# Mutating a helical minibinder against a Henriciella glutathione S-transferase domain protein

The target was a glutathione S-transferase domain-containing protein from Henriciella, possibly represented here by a single domain.

Target sequence: MSDTRSKTMTKTDNTPIRAVLKLDCPFSLKFRIFVTEAGIADQFVFDVFEEGTRAYDEAKATLEKCAPEATFPAVETSPGTYMADSDTLIDHYAKAFSVDRKALPLLAYYEAGVFKAMTQMFQENREMKQKLEAA

Starting binder, 79 residues: MEKEIEKQIKKYDEVLKQLEEDLKLSKKFAEKYIKKGDPKRSEAFKELYKELERFLNKAQKKVFSAMEEGKELRKKIKN

Structure prediction before any mutation:
């Protein structure tokens, strides 16, 4: 078995890693903060899609077919194959580039501050609206 | 239910204060990294700060709108 299909390496020719992001998404921003503060942003190209556009719909349809889930951010790890989930991506690239995720103060501040506040607030507001509508 | 809405409104006000602090600190971090002298890192942080500022400003508007919605619900329940 000399030709294994496990060879998916595509770092060839300094081709940037394609990250697919959603505009105004706190999870996409979390990933972008990580790669930038870690000093590896130049390894990536960011394709940013705005909800409500045709480009966004096409990007989401691609993720529905080619990724574990149709969520943002996602990274095209090889042609037509995507890795998703912001924490999975951050942990993966932290390991790959020998970055200590815990030693990134801007990322830590974002996660403990606005990221946590926004995600909690919108979840609580959604639950409150559901209670009022159910009554 | 009115007490729950009241608690939610106060939490939104705290989140607004947190967002103001986050904008200040994000600017401080961006200025620090931009001044390090590495052109590619400096450019990446300029782009990041632009996105972060956009996000924080929109987040403030969304939190304010949610707080105002809660105040309107409180008014309707009281009446």
């Amino acid at each position: 078995m000399s030709d294994t299909r496990s060879k998916t390496m595509t770092k060839t020719d300094n081709t940037p890693i394609r990250a697919v992001l959603k505009l105004d998404c706190p999870f996409s921003l979390k990933f972008r903060i990580f790669v930038t503060e870690a000093g590896i942003a130049d390894q990536f190209v960011f394709d940013v899609f705005e909800e409500g556009t045709r480009a966004y719909d096409e990007a989401k349809a691609t993720l529905e077919k080619c990724a574990p889930e149709a969520t943002f951010p996602a990274v095209e790890t090889s042609p037509g194959t995507y890795m998703a989930d912001s924490d999975t991506l951050i942990d993966h690239y932290a390991k790959a580039f020998s970055v200590d995720r815990k030693a990134l103060p801007l990322l830590a501040y974002y996660e403990a501050g606005v990221f946590k506040a926004m995600t909690q607030m919108f979840q609580e507001n959604r639950e409150m609206k559901q209670k009022l509508e159910a009554a | 239910m009115e007490k729950e809405i009241e608690k939610q409104i106060k939490k939104y006000d705290e989140v607004l204060k947190q967002l103001e602090e986050d904008l200040k600190l994000s600017k401080k971090f961006a200025e620090k990294y931009i001044k390090k002298g590495d052109p590619k890192r400096s450019e990446a942080f300029k782009e990041l700060y632009k996105e972060l500022e956009r996000f924080l400003n929109k987040a403030q508007k969304k939190v304010f709108s949610a707080m105002e919605e809660g105040k309107e619900l409180r008014k309707k329940i009281k009446n």

The largely helical site joined two stretches of the target. One ran from L23 to D42 and mixed nonpolar side chains with the charged D24, R32 and E37. The other ran from P105 to L132 and included Y109, V114, M118, M121 and E124. The binder lay against them with two helices.

All structures and binding effects described here were predicted by computation, not measured. Each variant was made by mutating the incumbent, the best binder up to that point.

## 1. D22→R, E47→L, E69→K and L73→M

In binder helix 1, D22 hydrogen-bonded to target Y109 and the V114 backbone. In helix 2, E47 grazed target R32, E69 paired with target K129, and L73 met target L132. When these mutations were applied, predicted binding fell sharply.

R22 lay against target G113 and V114 without the hydrogen bonds, L47 and K69 had no steady partners, and M73 kept its contact. The bulk and reversed charge of arginine may have been costly, although its effect was not isolated.

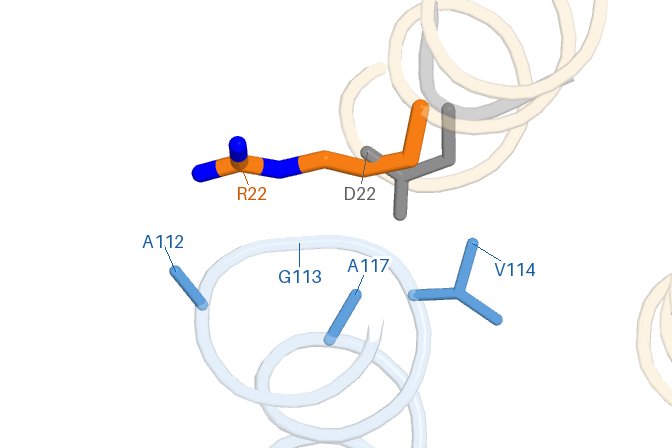
D22→R near target G113 and V114, with the old binder overlaid on the new pose (old side chain gray, new orange, target residues blue). In every panel, a dashed line is a polar contact in that particular model; only those that persist from model to model count as bonds in the text.

## 2. D22→A and F45→W

Binder D22 bonded to target Y109 and V114, while F45 in helix 2 rested on target T36 and E37. Introducing both mutations gave no real shift in predicted binding, and the incumbent stayed.

A22 only brushed the target, whereas W45 also reached target L106. Either the aspartate's hydrogen bonds were dispensable or the larger ring offset their loss.

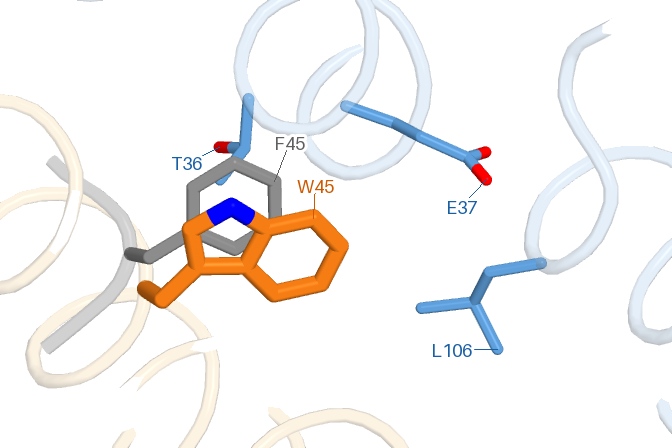
F45→W beside target T36, E37 and L106.

## 3. K11→R and A59→L

Binder K11 in helix 1 formed a salt bridge with target E124, and A59 in helix 2 touched target M118. With these mutations acquired, the modelled complex was about as stable as before, and neither was kept.

R11 preserved the bridge and added a hydrogen bond to target Q120, while L59 still met M118. Packing lost elsewhere may have cancelled any gain.

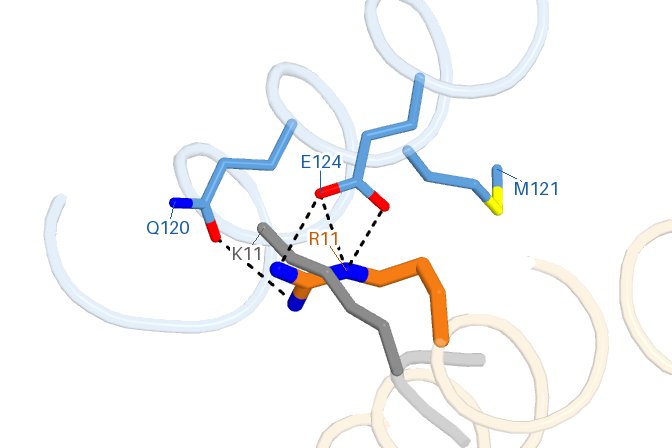
K11→R beside target Q120, M121 and E124.

## 4. I5→V and E69→Q

Binder I5, early in helix 1, lay against target M128, and E69 paired with target K129. Against the incumbent, this variant likely tied on predicted binding and was set aside.

V5 scarcely reached M128, and Q69 had no lasting contact. Both original interactions therefore seemed to contribute little, as is common at an interface's edge.

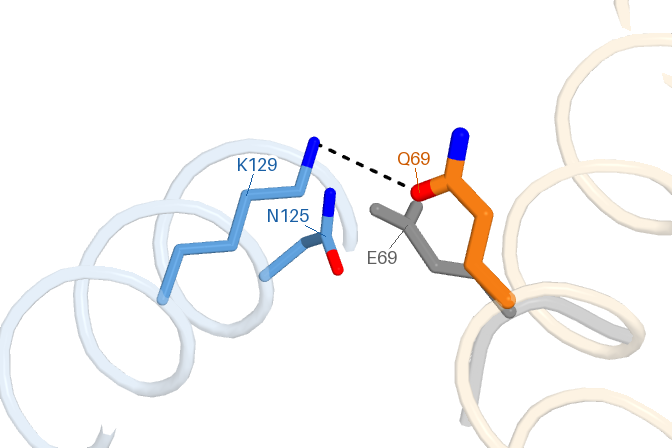
E69→Q near target N125 and K129.

## 5. Q8→M, L25→M, K58→M and K62→N

In helix 1, Q8 bonded to the backbone of target E124 and L25 touched target Y109. In helix 2, K58 formed a salt bridge with target D24 and K62 touched target F122. Once these mutations were included, binding was expected to increase, and the variant became the incumbent.

M8 now rested on target M128, M25 and M58 stayed against Y109 and D24, and N62 made no steady contact. Methionine's flexible, nonpolar chain may have packed at a lower desolvation cost than glutamine or lysine, but no single mutation could be credited.

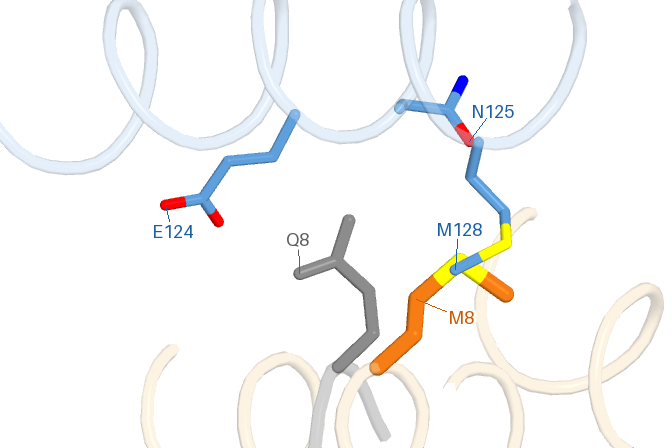
Q8→M beside target E124, N125 and M128.

## 6. Y12→W, F55→N, L56→A and V63→L

Binder Y12 in helix 1 and V63 in helix 2 both touched target M121. Midway along helix 2, F55 covered target D24, P26, L29, V114 and M118, and L56 also met V114. When these mutations were made, predicted binding dropped steeply.

N55 retained only D24 and L29, and A56 lost contact, although W12 touched more of the target and L63 kept M121. Stripping nonpolar bulk from where the two target stretches met was the likely cost.

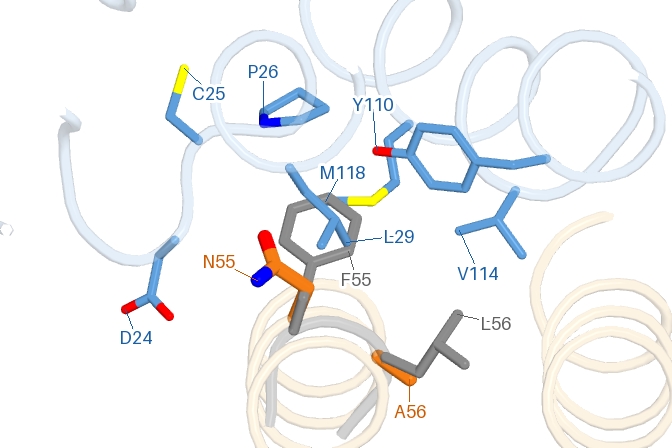
F55→N and L56→A among target D24, P26, L29, V114 and M118.

## 7. Y12→N and E51→D

Binder Y12 lay on target M121, while E51 in helix 2 both packed and paired with target R32. Introducing the shorter residues brought a decline in predicted binding.

N12 still touched M121, and D51 kept the salt bridge without the packing. The smaller side chains probably buried less surface, even with the same partners.

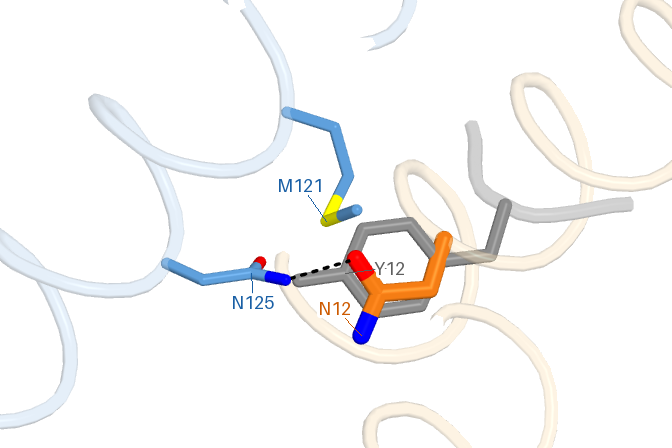
Y12→N beside target M121 and N125.

## 8. F29→Q, L48→N, E51→L and L56→M

F29 in binder helix 1 covered target P105, L106 and Y109. In helix 2, L48 met target R32, I33 and T36, E51 paired with R32, and L56 touched target V114. With all four mutations, the complex was predicted to be much less stable.

N48 hydrogen-bonded to T36 and the R32 backbone but left I33. Q29 lost Y109, L51 lost the salt bridge, and M56 kept V114. The new hydrogen bonds apparently could not repay the lost packing and charge pairing.

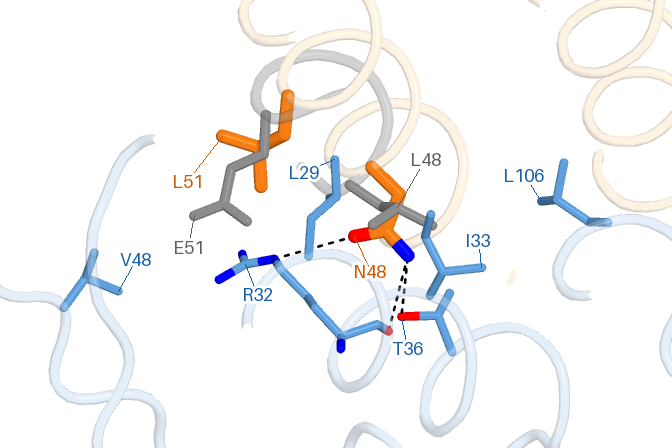
L48→N and E51→L near target L29, R32, I33 and T36.

## 9. K40→D and R54→M

In binder helix 2, K40 grazed target D42, while R54 touched target L23 and formed a salt bridge with target D24. Against the incumbent, the variant likely lost on predicted binding, and by a wide margin.

Neither new residue held a steady contact. Both mutations removed positive charge near a target aspartate, suggesting that charge complementarity mattered at one or both places.

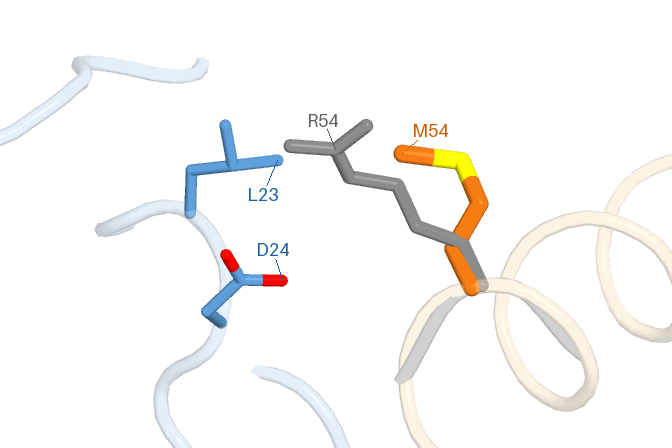
R54→M near target L23 and D24.

## 10. E4→L and F45→T

Binder E4, near the start of helix 1, touched target M128 and paired with K131; binder F45 covered target T36 and E37. For this variant, binding was expected to decrease greatly.

L4 and T45 only skimmed the target, and binder E51 lost its bridge to target R32. The missing ring, the missing charge pairs, or both could have been responsible.

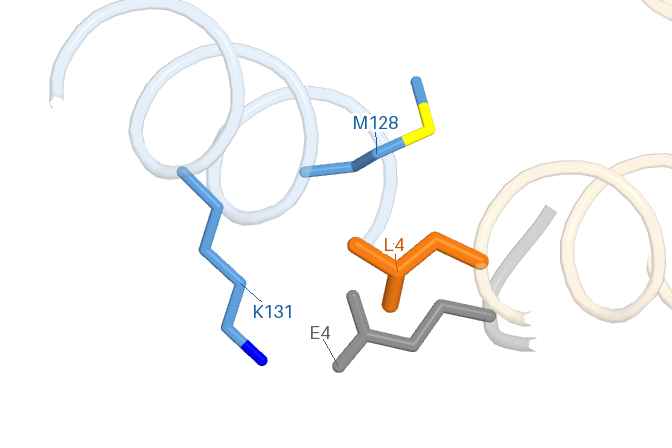
E4→L near target M128 and K131.

## 11. K11→I, Y33→F, F55→L and V63→I

Binder K11 paired with target E124, and Y33 in helix 1 hydrogen-bonded to target E37. Binder F55 reached both target stretches, and V63 touched target M121. When these mutations were applied, computed binding went far down.

I11 touched E124 without a salt bridge, F33 lacked the bonding hydroxyl, L55 no longer reached target V114, and I63 kept M121. Even conservative replacements thus removed specific interactions, and those losses may have added up.

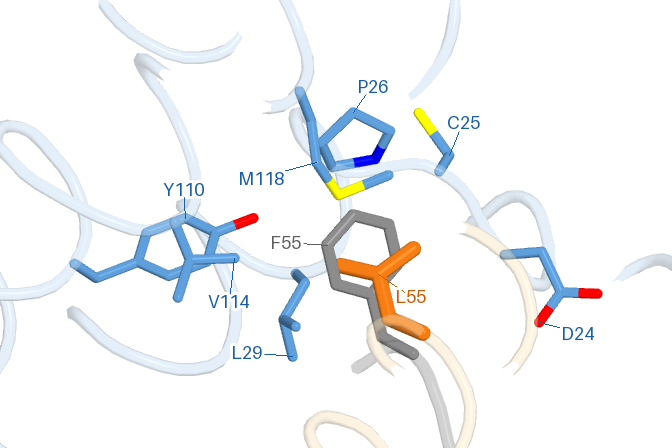
F55→L among target P26, L29, Y110, V114 and M118.

## 12. R41→F and M58→S

Binder R41, early in helix 2, bonded to the backbone of target E37, and M58 lay against target D24. Introducing this pair left predicted binding essentially unchanged, so the incumbent remained.

F41 settled on target G39, while S58 hardly reached D24. Both positions appeared tolerant, although opposing effects could not be excluded.

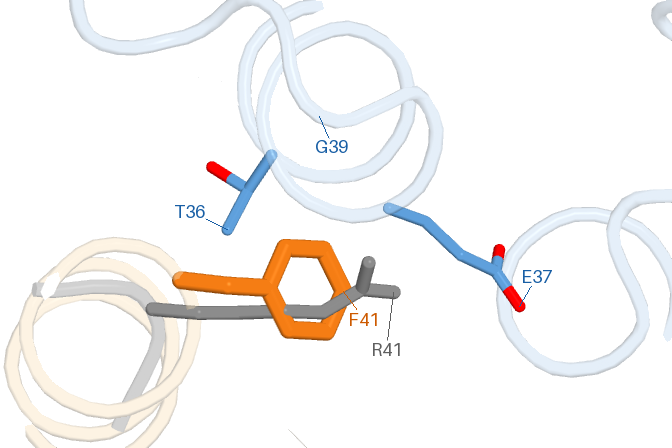
R41→F near target T36, E37 and G39.

## 13. Y12→N, F29→Y, F45→H and L48→V

Binder Y12 touched target M121, and F29 covered target P105, L106 and Y109. Binder F45 and L48 together spanned target R32, I33, T36 and E37. Once the binder acquired these mutations, the modelled complex was far less stable.

N12 gained a hydrogen bond to target N125, and binder V48 kept the leucine's partners, but Y29 lost Y109 and H45 lost E37. Smaller or more polar side chains probably thinned the packing in several places.

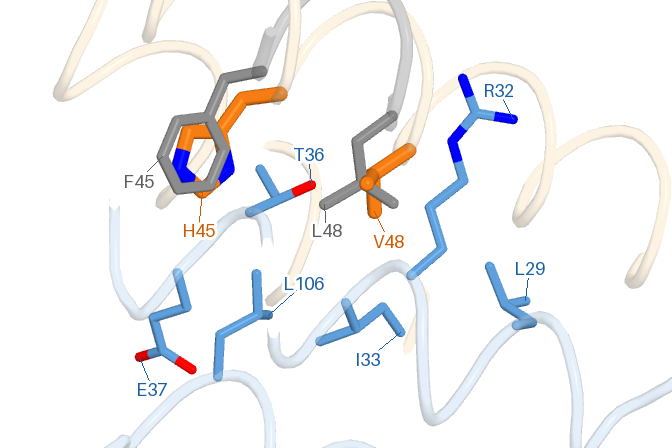
L48→V and F45→H beside target R32, I33, T36 and E37.

## 14. V15→L and L48→F

V15 in binder helix 1 only grazed target A117, and L48 rested on target R32, I33 and T36. Against the incumbent, this variant likely won on predicted binding by a wide margin, and both mutations were carried forward.

L15 packed against target A117 and Q120, and F48 added target L29 to the earlier partners. The larger nonpolar residues plausibly filled spare room, though their shares were not separated. Binder D22 lost its hydrogen bonds, again suggesting that they were dispensable.

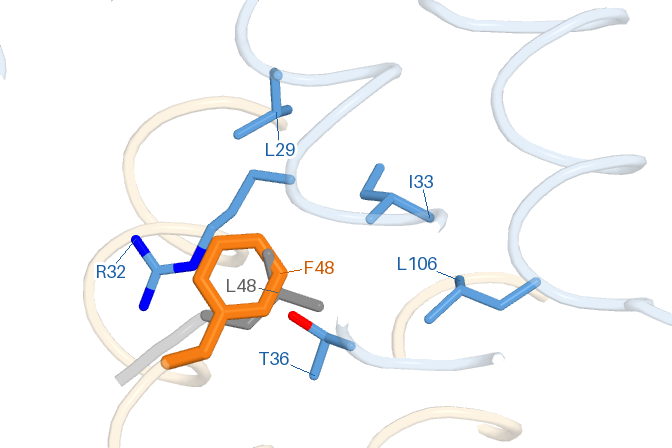
L48→F among target L29, R32, I33, T36 and L106.

## 15. L15→K and F45→A

Binder L15 lay on target A117 and Q120, and F45 now touched target T36, E37 and L106. With these mutations, binding was expected to fall far below the incumbent's.

The binder could not be placed reliably, so no contacts explained the result. Putting a charge at one packed position and deleting a ring at another were both plausible causes.

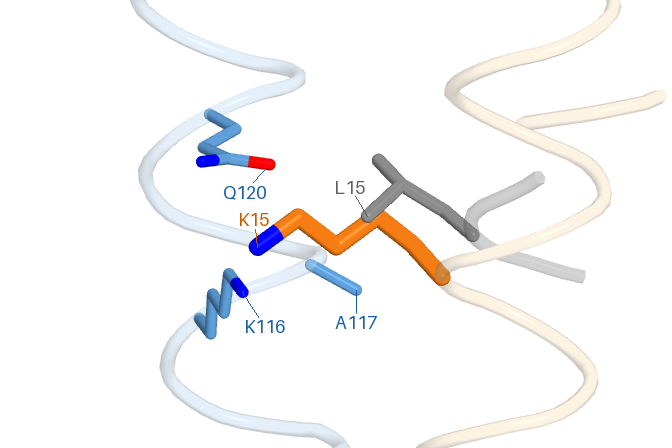
L15→K near target K116, A117 and Q120, with the variant overlaid on the earlier design's pose.

## 16. S26→W and L56→V

S26 in binder helix 1 lightly touched target L106, Y109 and Y110, while L56 packed against target Y110 and V114. When both mutations were applied, predicted binding went down markedly.

W26 contacted all four of those residues, but V56 lost contact, and binder K11, Y12 and L15 shed some packing. Tryptophan may have displaced helix 1, or valine may have been too short and too poor a helix former.

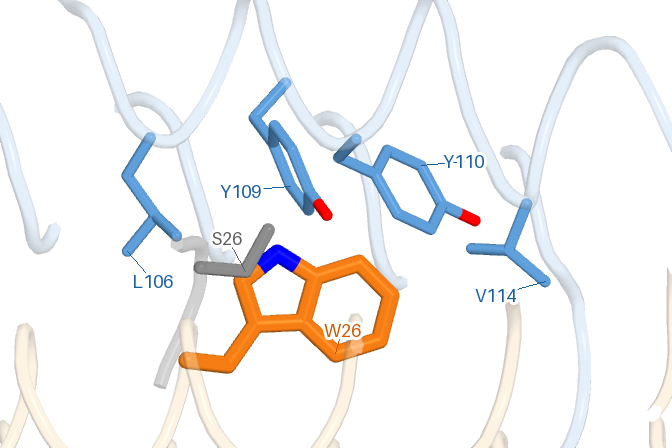
S26→W among target L106, Y109, Y110 and V114.

## 17. Y12→N and F48→V

Binder Y12 lay on target M121 and E124 and hydrogen-bonded to N125 and the M121 backbone. Binder F48 covered target L29, R32, I33 and T36. Introducing these mutations produced a decline in predicted binding.

N12 kept only the bond to N125, and binder V48 reached only I33 and T36. The loss of aromatic surface was the likely reason, in line with variants 7 and 14.

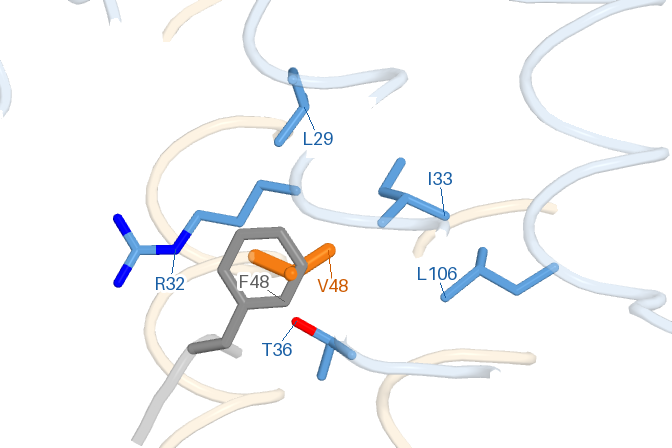
F48→V among target L29, R32, I33 and T36.

## 18. F29→Y, A30→E, R54→K and A66→S

In helix 1, F29 covered target P105, L106 and Y109, and A30 grazed L106. In helix 2, R54 paired with target D24 and A66 touched target M121. With these mutations in the binder, the complex was predicted to be much less stable.

No dependable pose emerged, leaving the cause unresolved. Added polarity beside nonpolar target residues, or lysine's shorter reach toward D24, could have contributed.

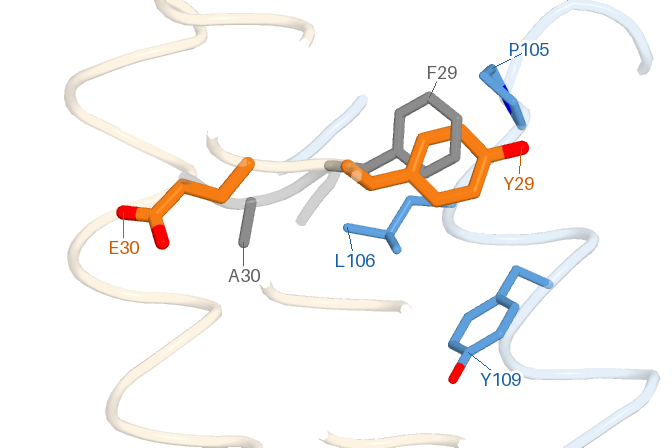
F29→Y and A30→E near target P105, L106 and Y109.

## The best design and what the predictions favored

Variant 14 was the best overall and was predicted to bind far better than the start, with a confidently modelled interface. It carried Q8→M, V15→L, L25→M, L48→F, K58→M and K62→N.

Final sequence: MEKEIEKMIKKYDELLKQLEEDLKMSKKFAEKYIKKGDPKRSEAFKEFYKELERFLNMAQKNVFSAMEEGKELRKKIKN

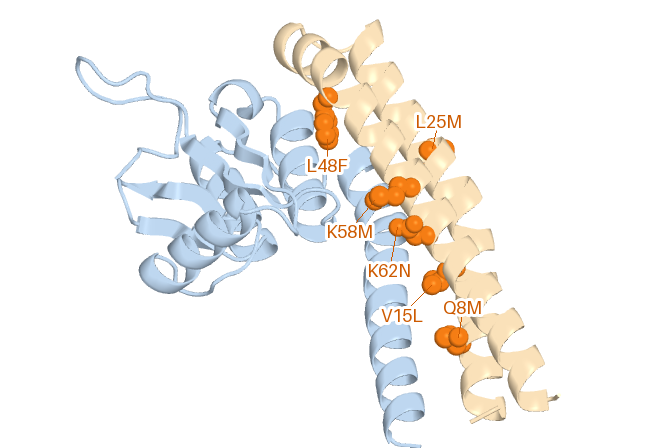
The final complex, with the target pale blue, the binder pale orange and side chains that differ from the start as orange spheres.

Because every variant combined mutations, preferences at single positions remained inferences. The predictions chiefly favored a broad nonpolar face across both binder helices. In helix 2, this meant aromatic rings at 45 and 48 over target L29, I33 and T36, phenylalanine at 55 bridging target P26 and L29 to V114 and M118, and leucine at 56. In helix 1, it meant leucine at 15 against target A117, phenylalanine at 29 over target P105, L106 and Y109, and tyrosine at 12 on target M121.

Around that face, the predictions favored keeping binder R54 and K40 near target D24 and D42, and the hydroxyl of binder Y33 near target E37. Binder positions 5, 41, 58, 59 and 69 tolerated some change. The predictions argued against shrinking the main packing residues, making them polar, or removing positive charge opposite the target's aspartates. Very large residues at binder positions 22 or 26 also appeared only in variants that fared much worse. Added bulk was favored where it extended nonpolar contact while the rest of the packing held.